# Substitutions in a minibinder against an FCP1 homology domain

The starting design is a 64-residue minibinder modelled with its four strands lying against an FCP1 homology domain-containing protein from Bacillota. All structures and outcomes here come from computation, and none has been measured in an experiment.

Target sequence: MIKGIIFDVDGTLLNSMPVWENLGELYLRAQGKSAEKGLRDILYTMGVRQGAAYLKTQYGLDQTIEEVIEGLNREVRGFYEKKVPLKEGVREYLERFRELSLPMMLATSGDKTNVRAALSRLGILSWFEGILTCLEMGTDKNHPDVFLAAALQMDLDPSEILVFEDALYAIQTAKRAGFRTVAVYDKANDRDLAKIWKLAEIYLPEYTEFDIFWRRISRLS

Starting design: MRAKVEVWRKPDGGKDVIVQVLLGDNMVTVTTFRERPTVLGDPTPEELERLLRLARRLFEEARR

A model of the two together, with the target as the first chain:
Amino acid sequence: MIKGIIFDVDGTLLNSMPVWENLGELYLRAQGKSAEKGLRDILYTMGVRQGAAYLKTQYGLDQTIEEVIEGLNREVRGFYEKKVPLKEGVREYLERFRELSLPMMLATSGDKTNVRAALSRLGILSWFEGILTCLEMGTDKNHPDVFLAAALQMDLDPSEILVFEDALYAIQTAKRAGFRTVAVYDKANDRDLAKIWKLAEIYLPEYTEFDIFWRRISRLS
Amino acid sequence: MRAKVEVWRKPDGGKDVIVQVLLGDNMVTVTTFRERPTVLGDPTPEELERLLRLARRLFEEARR
Repeated sequence: MIKGIIFDVDGTLLNSMPVWENLGELYLRAQGKSAEKGLRDILYTMGVRQGAAYLKTQYGLDQTIEEVIEGLNREVRGFYEKKVPLKEGVREYLERFRELSLPMMLATSGDKTNVRAALSRLGILSWFEGILTCLEMGTDKNHPDVFLAAALQMDLDPSEILVFEDALYAIQTAKRAGFRTVAVYDKANDRDLAKIWKLAEIYLPEYTEFDIFWRRISRLS
Repeated sequence: MRAKVEVWRKPDGGKDVIVQVLLGDNMVTVTTFRERPTVLGDPTPEELERLLRLARRLFEEARR
């Protein structure tokens, strides 16, 4: 029987992946520059500092690399504070879990301040029992630490918890650790769609028909 | 192509059906609770036709 829920944030609750994919272009536009075609793919293979250096050099920015990094972070923060929407249908699912008195926790690779700002603006921050971040724990989602910490905080076994995730590697990790897994579609994961579909216990192309979803969950067990 | 069909009996005696069909990383989902199929990925028109044809066939078979 499911007694608790853990949600990933970006790509699962928030339609945030487009800003991450286009962050370089957004920053350049704010600097009055036009991004080259293919910039997204170029930056995709880089770390934050390497990407900042590329932007500075390729586009002749006057800022230091550190100032570019700060500017990129500011663009992201602004998006979370002011613009990022919930994925369609998410609010109904969250409301239905609350009606069922199921505790909900967040487990994210993202920045806690950004997540709190977005969820506060959307009026749902208080619906979650807590936010656990990989950054604060010194880990990543190739390891189950953030999911297990959430289970411990809820005083539940992994087998009593649904983990909602969009990314293949995170679903693999949660499943391997004994959690029940629900995969949610996000376009950022198109390259892994078939693998995610095969791996997850439930695959949601979209957040629709909560009653049908909940019946599928009852069958898992 | 790969497919998954899920069927549930409702308390009132009817059925809920979910059919998912994949071709590569393109997917079509047909259900009893939505009027239109859900299409994920970026299938060509030919790929989409193949996906829809199988999904609708499996859907009708499952509803019988």

Residues numbered up to 64 in this text belong to the binder, and all higher numbers belong to the target. On one side of the interface, binder residues R2, K4, Q20, L22 and M27 surround the target's W197, while D25 reaches the backbone of the same target helix. On the other side, E6, W8, D16 and I18 meet a helix bearing I212, R215, R216 and R219. Binder residues T29, R34, T38 and L40 cover a target loop containing P205 and E206.

Each candidate is built on and compared with the template, the best design up to that point.

## The two target helices and the binder's own helix

The first candidate changes G to T at position 24, a loop site where glycine only grazes A194. Predicted affinity goes down sharply, and the starting design remains the template. The variant cannot be placed on the target with confidence. The loop may need a backbone conformation that is easy for glycine and strained for a β-branched residue.

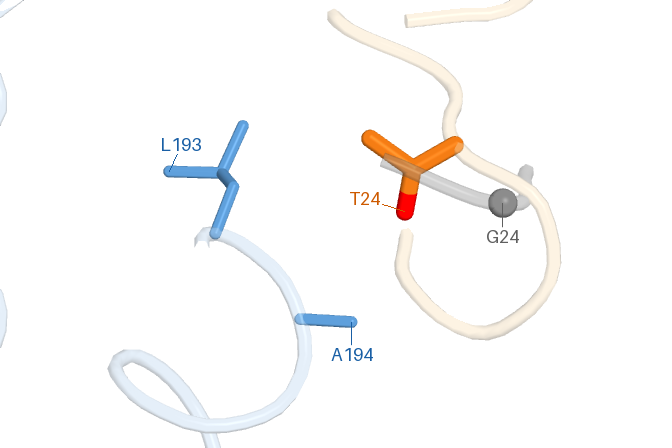
G to T at position 24 is shown near L193 and A194, with the old residue in gray, the new one in orange and target residues in blue. Throughout, dashed lines are the polar contacts of just the one model drawn; only those that persist from model to model count as bonds in the text.

R to A at position 2 shortens a first-strand side chain that rests on W197, close to the like charge of K198. The substitution renders the binder far less potent in prediction and is dropped. No reliable pose emerges, which suggests that covering the tryptophan ring is worth more than relieving the repulsion.

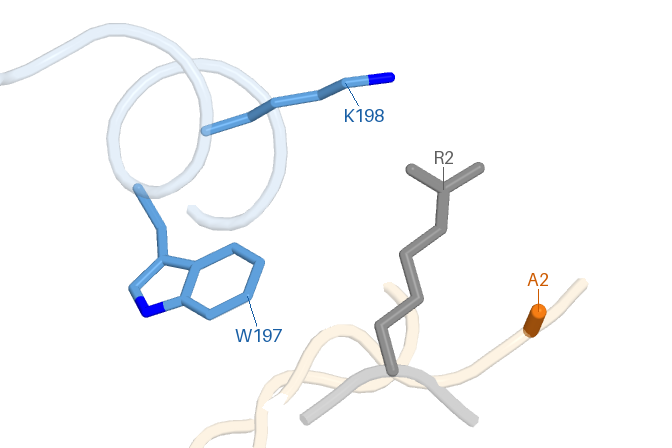
R to A at position 2 is laid onto the template's pose, beside target residues W197 and K198.

Farther along that strand, W to L at position 8 replaces a ring that lies against R216 and R219. In short, the prediction is much better, and this candidate becomes the template. Leucine keeps both contacts and also reaches R215. The smaller side chain probably fits more easily among the aliphatic stems of these arginines than a rigid indole does.

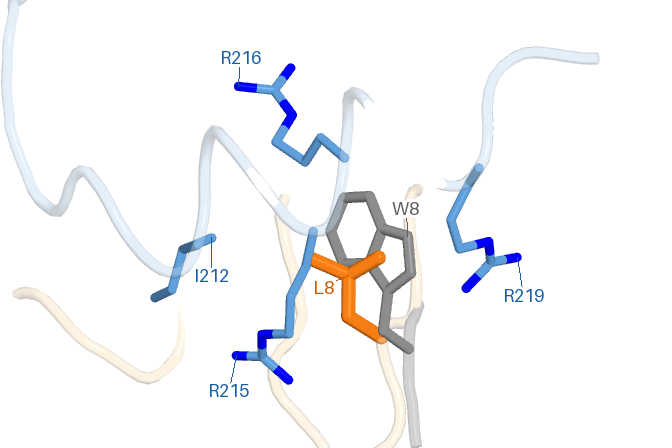
W to L at position 8 is shown with target residues I212, R215, R216 and R219.

L to F at position 54 alters a residue in the binder's helix that has no stable contact with the target. Compared with the template, its computed binding is judged about equivalent, and it is not carried forward. Phenylalanine makes no lasting contact either, which may explain the indifference, although T29 loses its contact with P205.

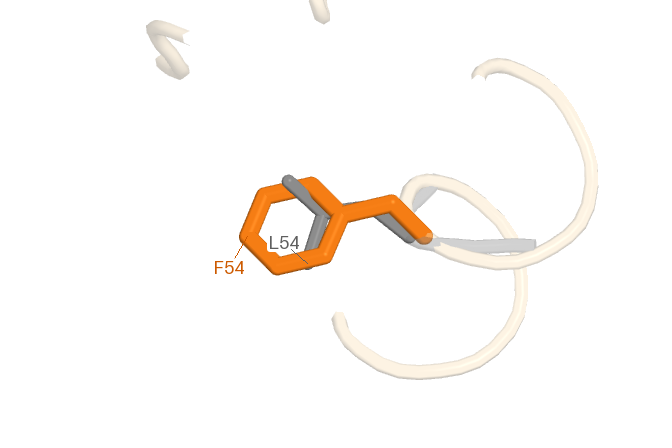
L to F at position 54 is shown with no target residue near enough to draw.

## Around W197 and the start of its helix

Q to F at position 20, on the second strand, removes an amide that lies against W197 and hydrogen bonds to both that residue and the backbone of Y203. Should it be adopted, the target is expected to be held far more weakly, so Q20 stays. The modelled binder takes a different pose, with F20 against D145, L148, A149 and L152. A phenyl ring cannot supply the amide's hydrogen bonds, which likely help to anchor the original arrangement.

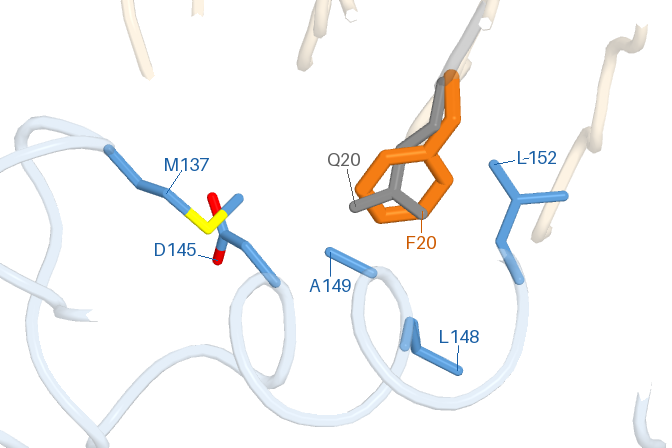
Q to F at position 20 is shown with the old binder laid onto the new pose, near target residues M137, D145, L148, A149 and L152.

The next candidate combines E to T at position 6, L to A at position 22 and R to P at position 34. In the template, E6 and R34 form salt bridges with R216 and E206 respectively, and L22 touches L193, A194 and W197. For this combination, predicted binding is much lower, and the template is unchanged. The complex has no dependable pose. Losing either salt bridge or the hydrophobic packing could matter, but the effects cannot be separated.

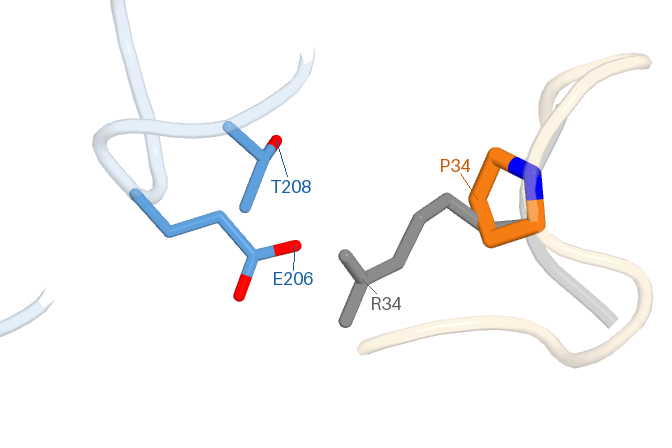
R to P at position 34 is laid onto the template's pose, near target residues E206 and T208.

L to F at position 22, made alone, enlarges the side chain that sits against L193, A194 and W197. Predicted affinity falls steeply, and leucine is retained. The binder's placement becomes uncertain. Both residues are hydrophobic, so the difficulty is probably the size or flat shape of the ring against this helix.

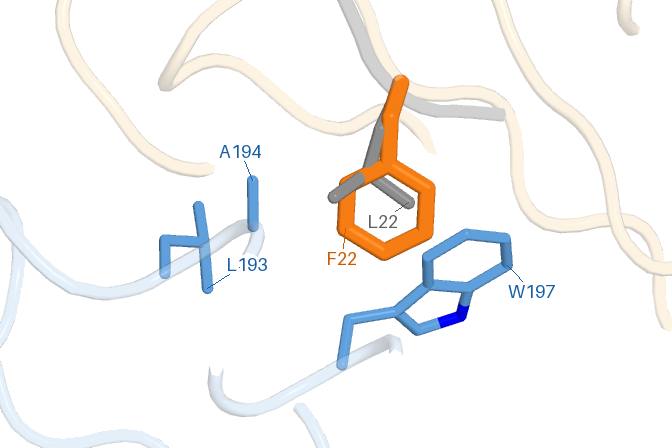
L to F at position 22 is shown with target residues L193, A194 and W197.

D to K at position 25 reverses the charge of a loop residue that hydrogen bonds to the backbone of L193 and A194. This renders the modelled binder less potent, and D25 stays. Lysine lies against D190 and R191 instead. Elsewhere, E6 gains a salt bridge with R219, while M27 leaves P205 and L40 leaves L193. Aspartate plausibly caps the exposed backbone amides at the start of the target helix, which lysine cannot do.

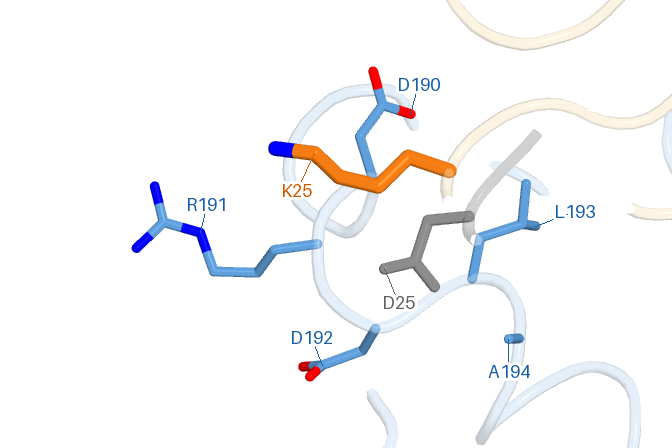
D to K at position 25 is shown with the target segment from D190 to A194.

## Across the face of the sheet

Three substitutions come together on the first strand: R to V at position 2, K to Q at position 4 and E to Y at position 6. R2 and K4 rest on W197, and E6 pairs with R216. Put briefly, the computed result is far worse, and none is kept. V2 and Q4 still touch W197, but Y6 only brushes R216, and packing is lost between Q20 and W197 and between M27 and P205. The missing salt bridge may contribute, though no single substitution can be blamed.

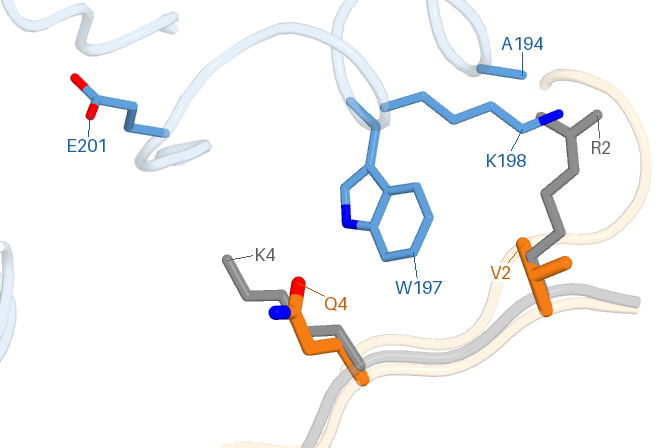
R to V at position 2 and K to Q at position 4 are shown with target residues A194, W197, K198 and E201.

Another candidate carries D to W at position 16, M to W at position 27 and L to F at position 40. D16 forms a salt bridge with R215, M27 touches L193, W197, Y203 and P205, and L40 touches Y185, L193 and P205. Against the template, its predicted binding is judged much worse, and it is set aside. No convincing complex forms. The larger rings may together crowd the interface, and the charge pairing with R215 is also forfeited.

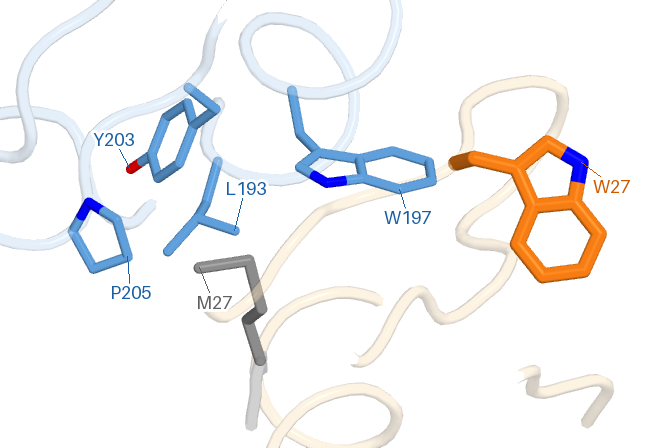
M to W at position 27 is laid onto the template's pose, among target residues L193, W197, Y203 and P205.

I to A at position 18 trims a second-strand residue that leans on R216. With this substitution, the target is predicted to be held much more weakly, so isoleucine remains. Alanine has no persistent target contact, and Q20 and T29 lose their packing against W197 and P205 respectively. Isoleucine seems to fill a space that helps to seat the whole sheet.

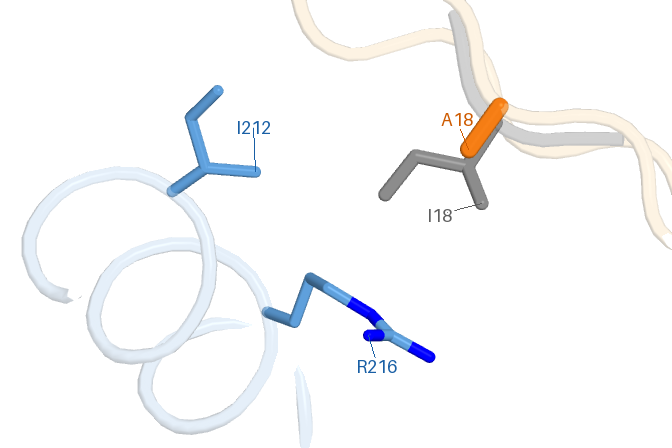
I to A at position 18 is shown with target residues I212 and R216.

E to R at position 6 reverses the charge of the residue that lies along R216 and forms a salt bridge with it. For this candidate, computed binding is roughly steady, and the template keeps E6. The pose differs, however, with R6 touching L148 and P158 and pairing with D157. Repulsion from the arginine-rich helix may drive the move, so the result does not show that the original site tolerates arginine.

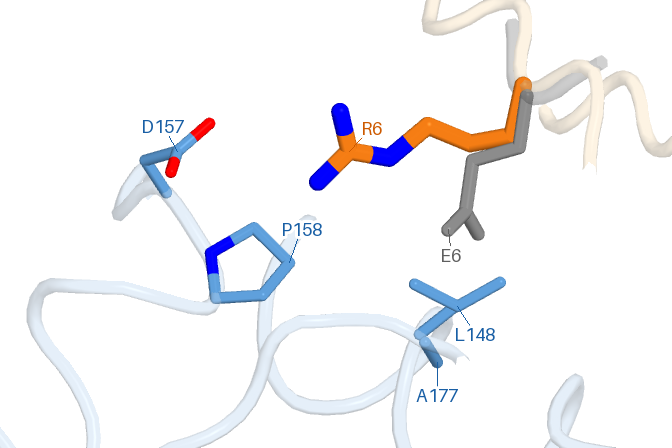
E to R at position 6 is shown with the old binder laid onto the new pose, near target residues L148, D157, P158 and A177.

## The patch at W197 and Y203

M to L at position 27 changes the third-strand residue that spans L193, W197, Y203 and P205. Predicted affinity goes up, and the candidate becomes the template, now carrying L8 and L27. Leucine touches only W197 and Y203. L40 gains contact with Y203, while both L22 and L40 withdraw from L193. A compact, less flexible side chain may fit the aromatic pair better, although the contacts alone do not explain the gain.

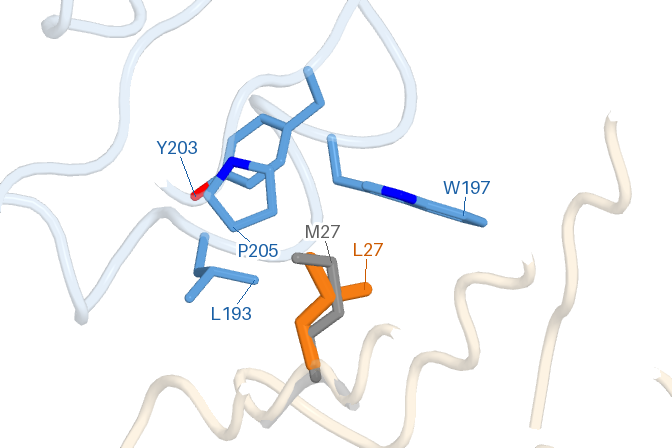
M to L at position 27 is shown with target residues L193, W197, Y203 and P205.

L to F at position 27 then puts a ring where leucine meets W197 and Y203. It renders the binder much less potent in the model, and L27 stays. No trustworthy pose is found. The site probably lacks room for an aromatic side chain, a reading consistent with the earlier combination containing W27.

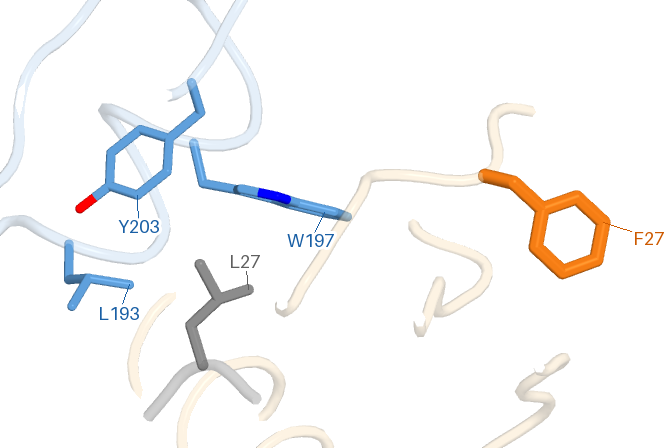
L to F at position 27 is laid onto the template's pose, beside target residues L193, W197 and Y203.

## The charged helix faces and the P205 loop

R to P at position 9 alters a first-strand residue whose backbone hydrogen bonds to R215. In a word, the prediction is neutral, and the template stands. Proline preserves that bond, though the backbone bond from V7 to R219 disappears. The arginine side chain appears dispensable, presumably because the contact here runs through the main chain.

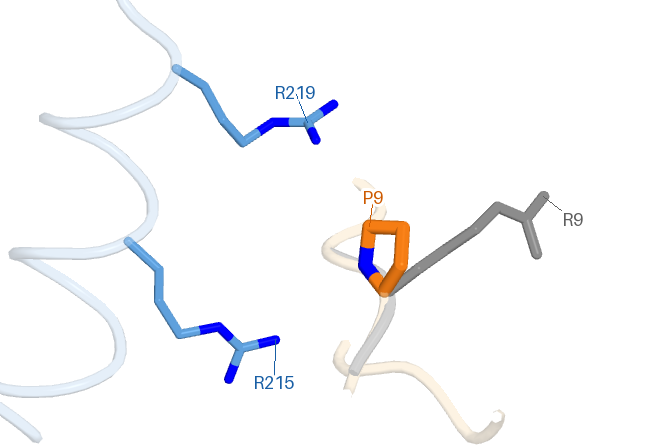
R to P at position 9 is shown with target residues R215 and R219.

R to E at position 2 reverses the charge of a residue that now lies against both W197 and the positively charged K198. Set beside the template, its modelled binding is judged about the same, and the template does not change. Glutamate still covers W197 and forms a salt bridge with K198, which may be too exposed to add much. Taken with the alanine result, this suggests that reach matters more here than charge.

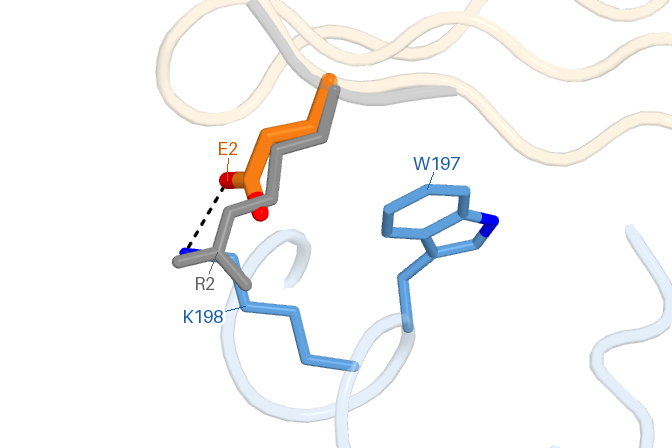
R to E at position 2 is shown with target residues W197 and K198.

I to W at position 18 enlarges the side chain resting on R216. Should it be adopted, a weaker hold on the target is expected, so I18 is kept. Tryptophan reaches both I212 and R216, but L40 loses Y203. Its bulk may shift the sheet, and since alanine also fares poorly, the position seems to suit an intermediate size.

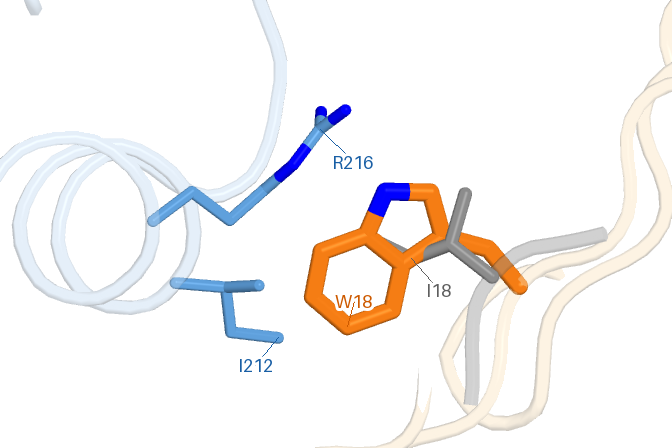
I to W at position 18 is shown with target residues I212 and R216.

A further candidate joins R to E at position 2 and R to P at position 9 with T to I at position 38. R2 touches W197 and K198, the R9 backbone bonds to R215, and T38, on the fourth strand, hydrogen bonds to E206. For this combination, predicted binding is higher, and all three substitutions are carried forward. E2 covers W197 and pairs with K198, P9 keeps the backbone bond, and I38 lies against P205 and E206. R34 gains packing against E206, while V7 loses its bond to R219 and L40 leaves Y203. Because the first two substitutions are neutral singly, hydrophobic contact from I38 is a plausible contributor, but it is never tested alone and the effect may be joint.

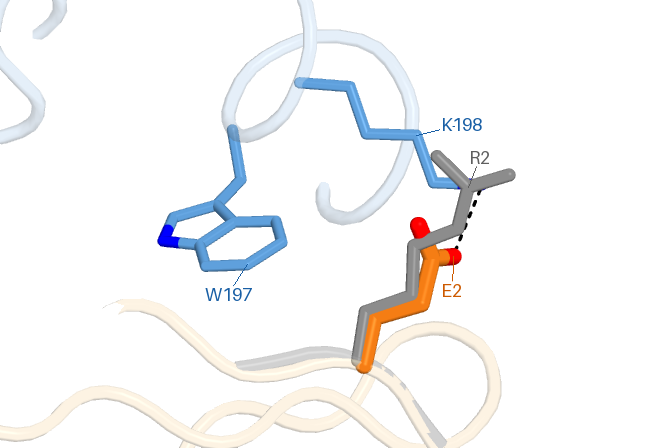
R to E at position 2 is shown within the combined candidate, beside target residues W197 and K198.

## The whole interface

The best design overall carries E2, L8, P9, L27 and I38. Its predicted binding is far better than that of the starting design, and its interface is modelled with confidence.

Final design: MEAKVEVLPKPDGGKDVIVQVLLGDNLVTVTTFRERPIVLGDPTPEELERLLRLARRLFEEARR

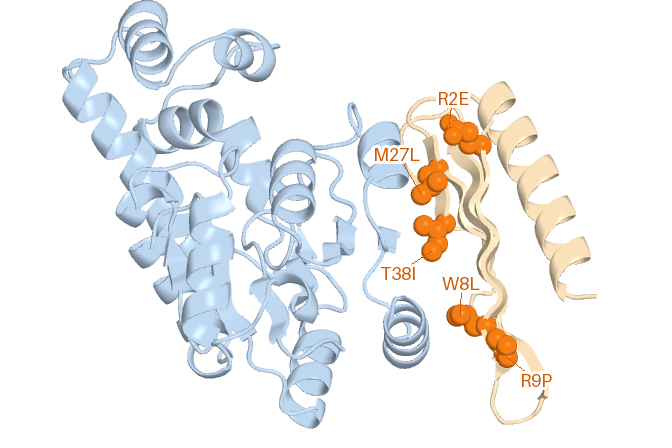
The final complex is shown with the target in pale blue, the binder in pale orange and the side chains that differ from the start as orange spheres.

The predictions favor a sheet that surrounds the target's W197 with closely fitted side chains: leucines at binder positions 22 and 27, a hydrogen-bonding glutamine at 20, and a long residue of either charge at 2. In the adjoining loop, they favor glycine at 24 and an aspartate at 25 that can bond to the target's helix backbone.

Against the arginine-rich helix, they favor medium-sized aliphatic residues at positions 8 and 18. The best design also keeps the salt bridges from E6 and D16 to that helix and from R34 to E206, and places I38 against P205, although the separate value of each is unresolved. The changes to avoid, on these predictions, are aromatic rings at positions 8, 18, 20, 22 and 27, truncation to alanine at 2 or 18, threonine at 24 and lysine at 25.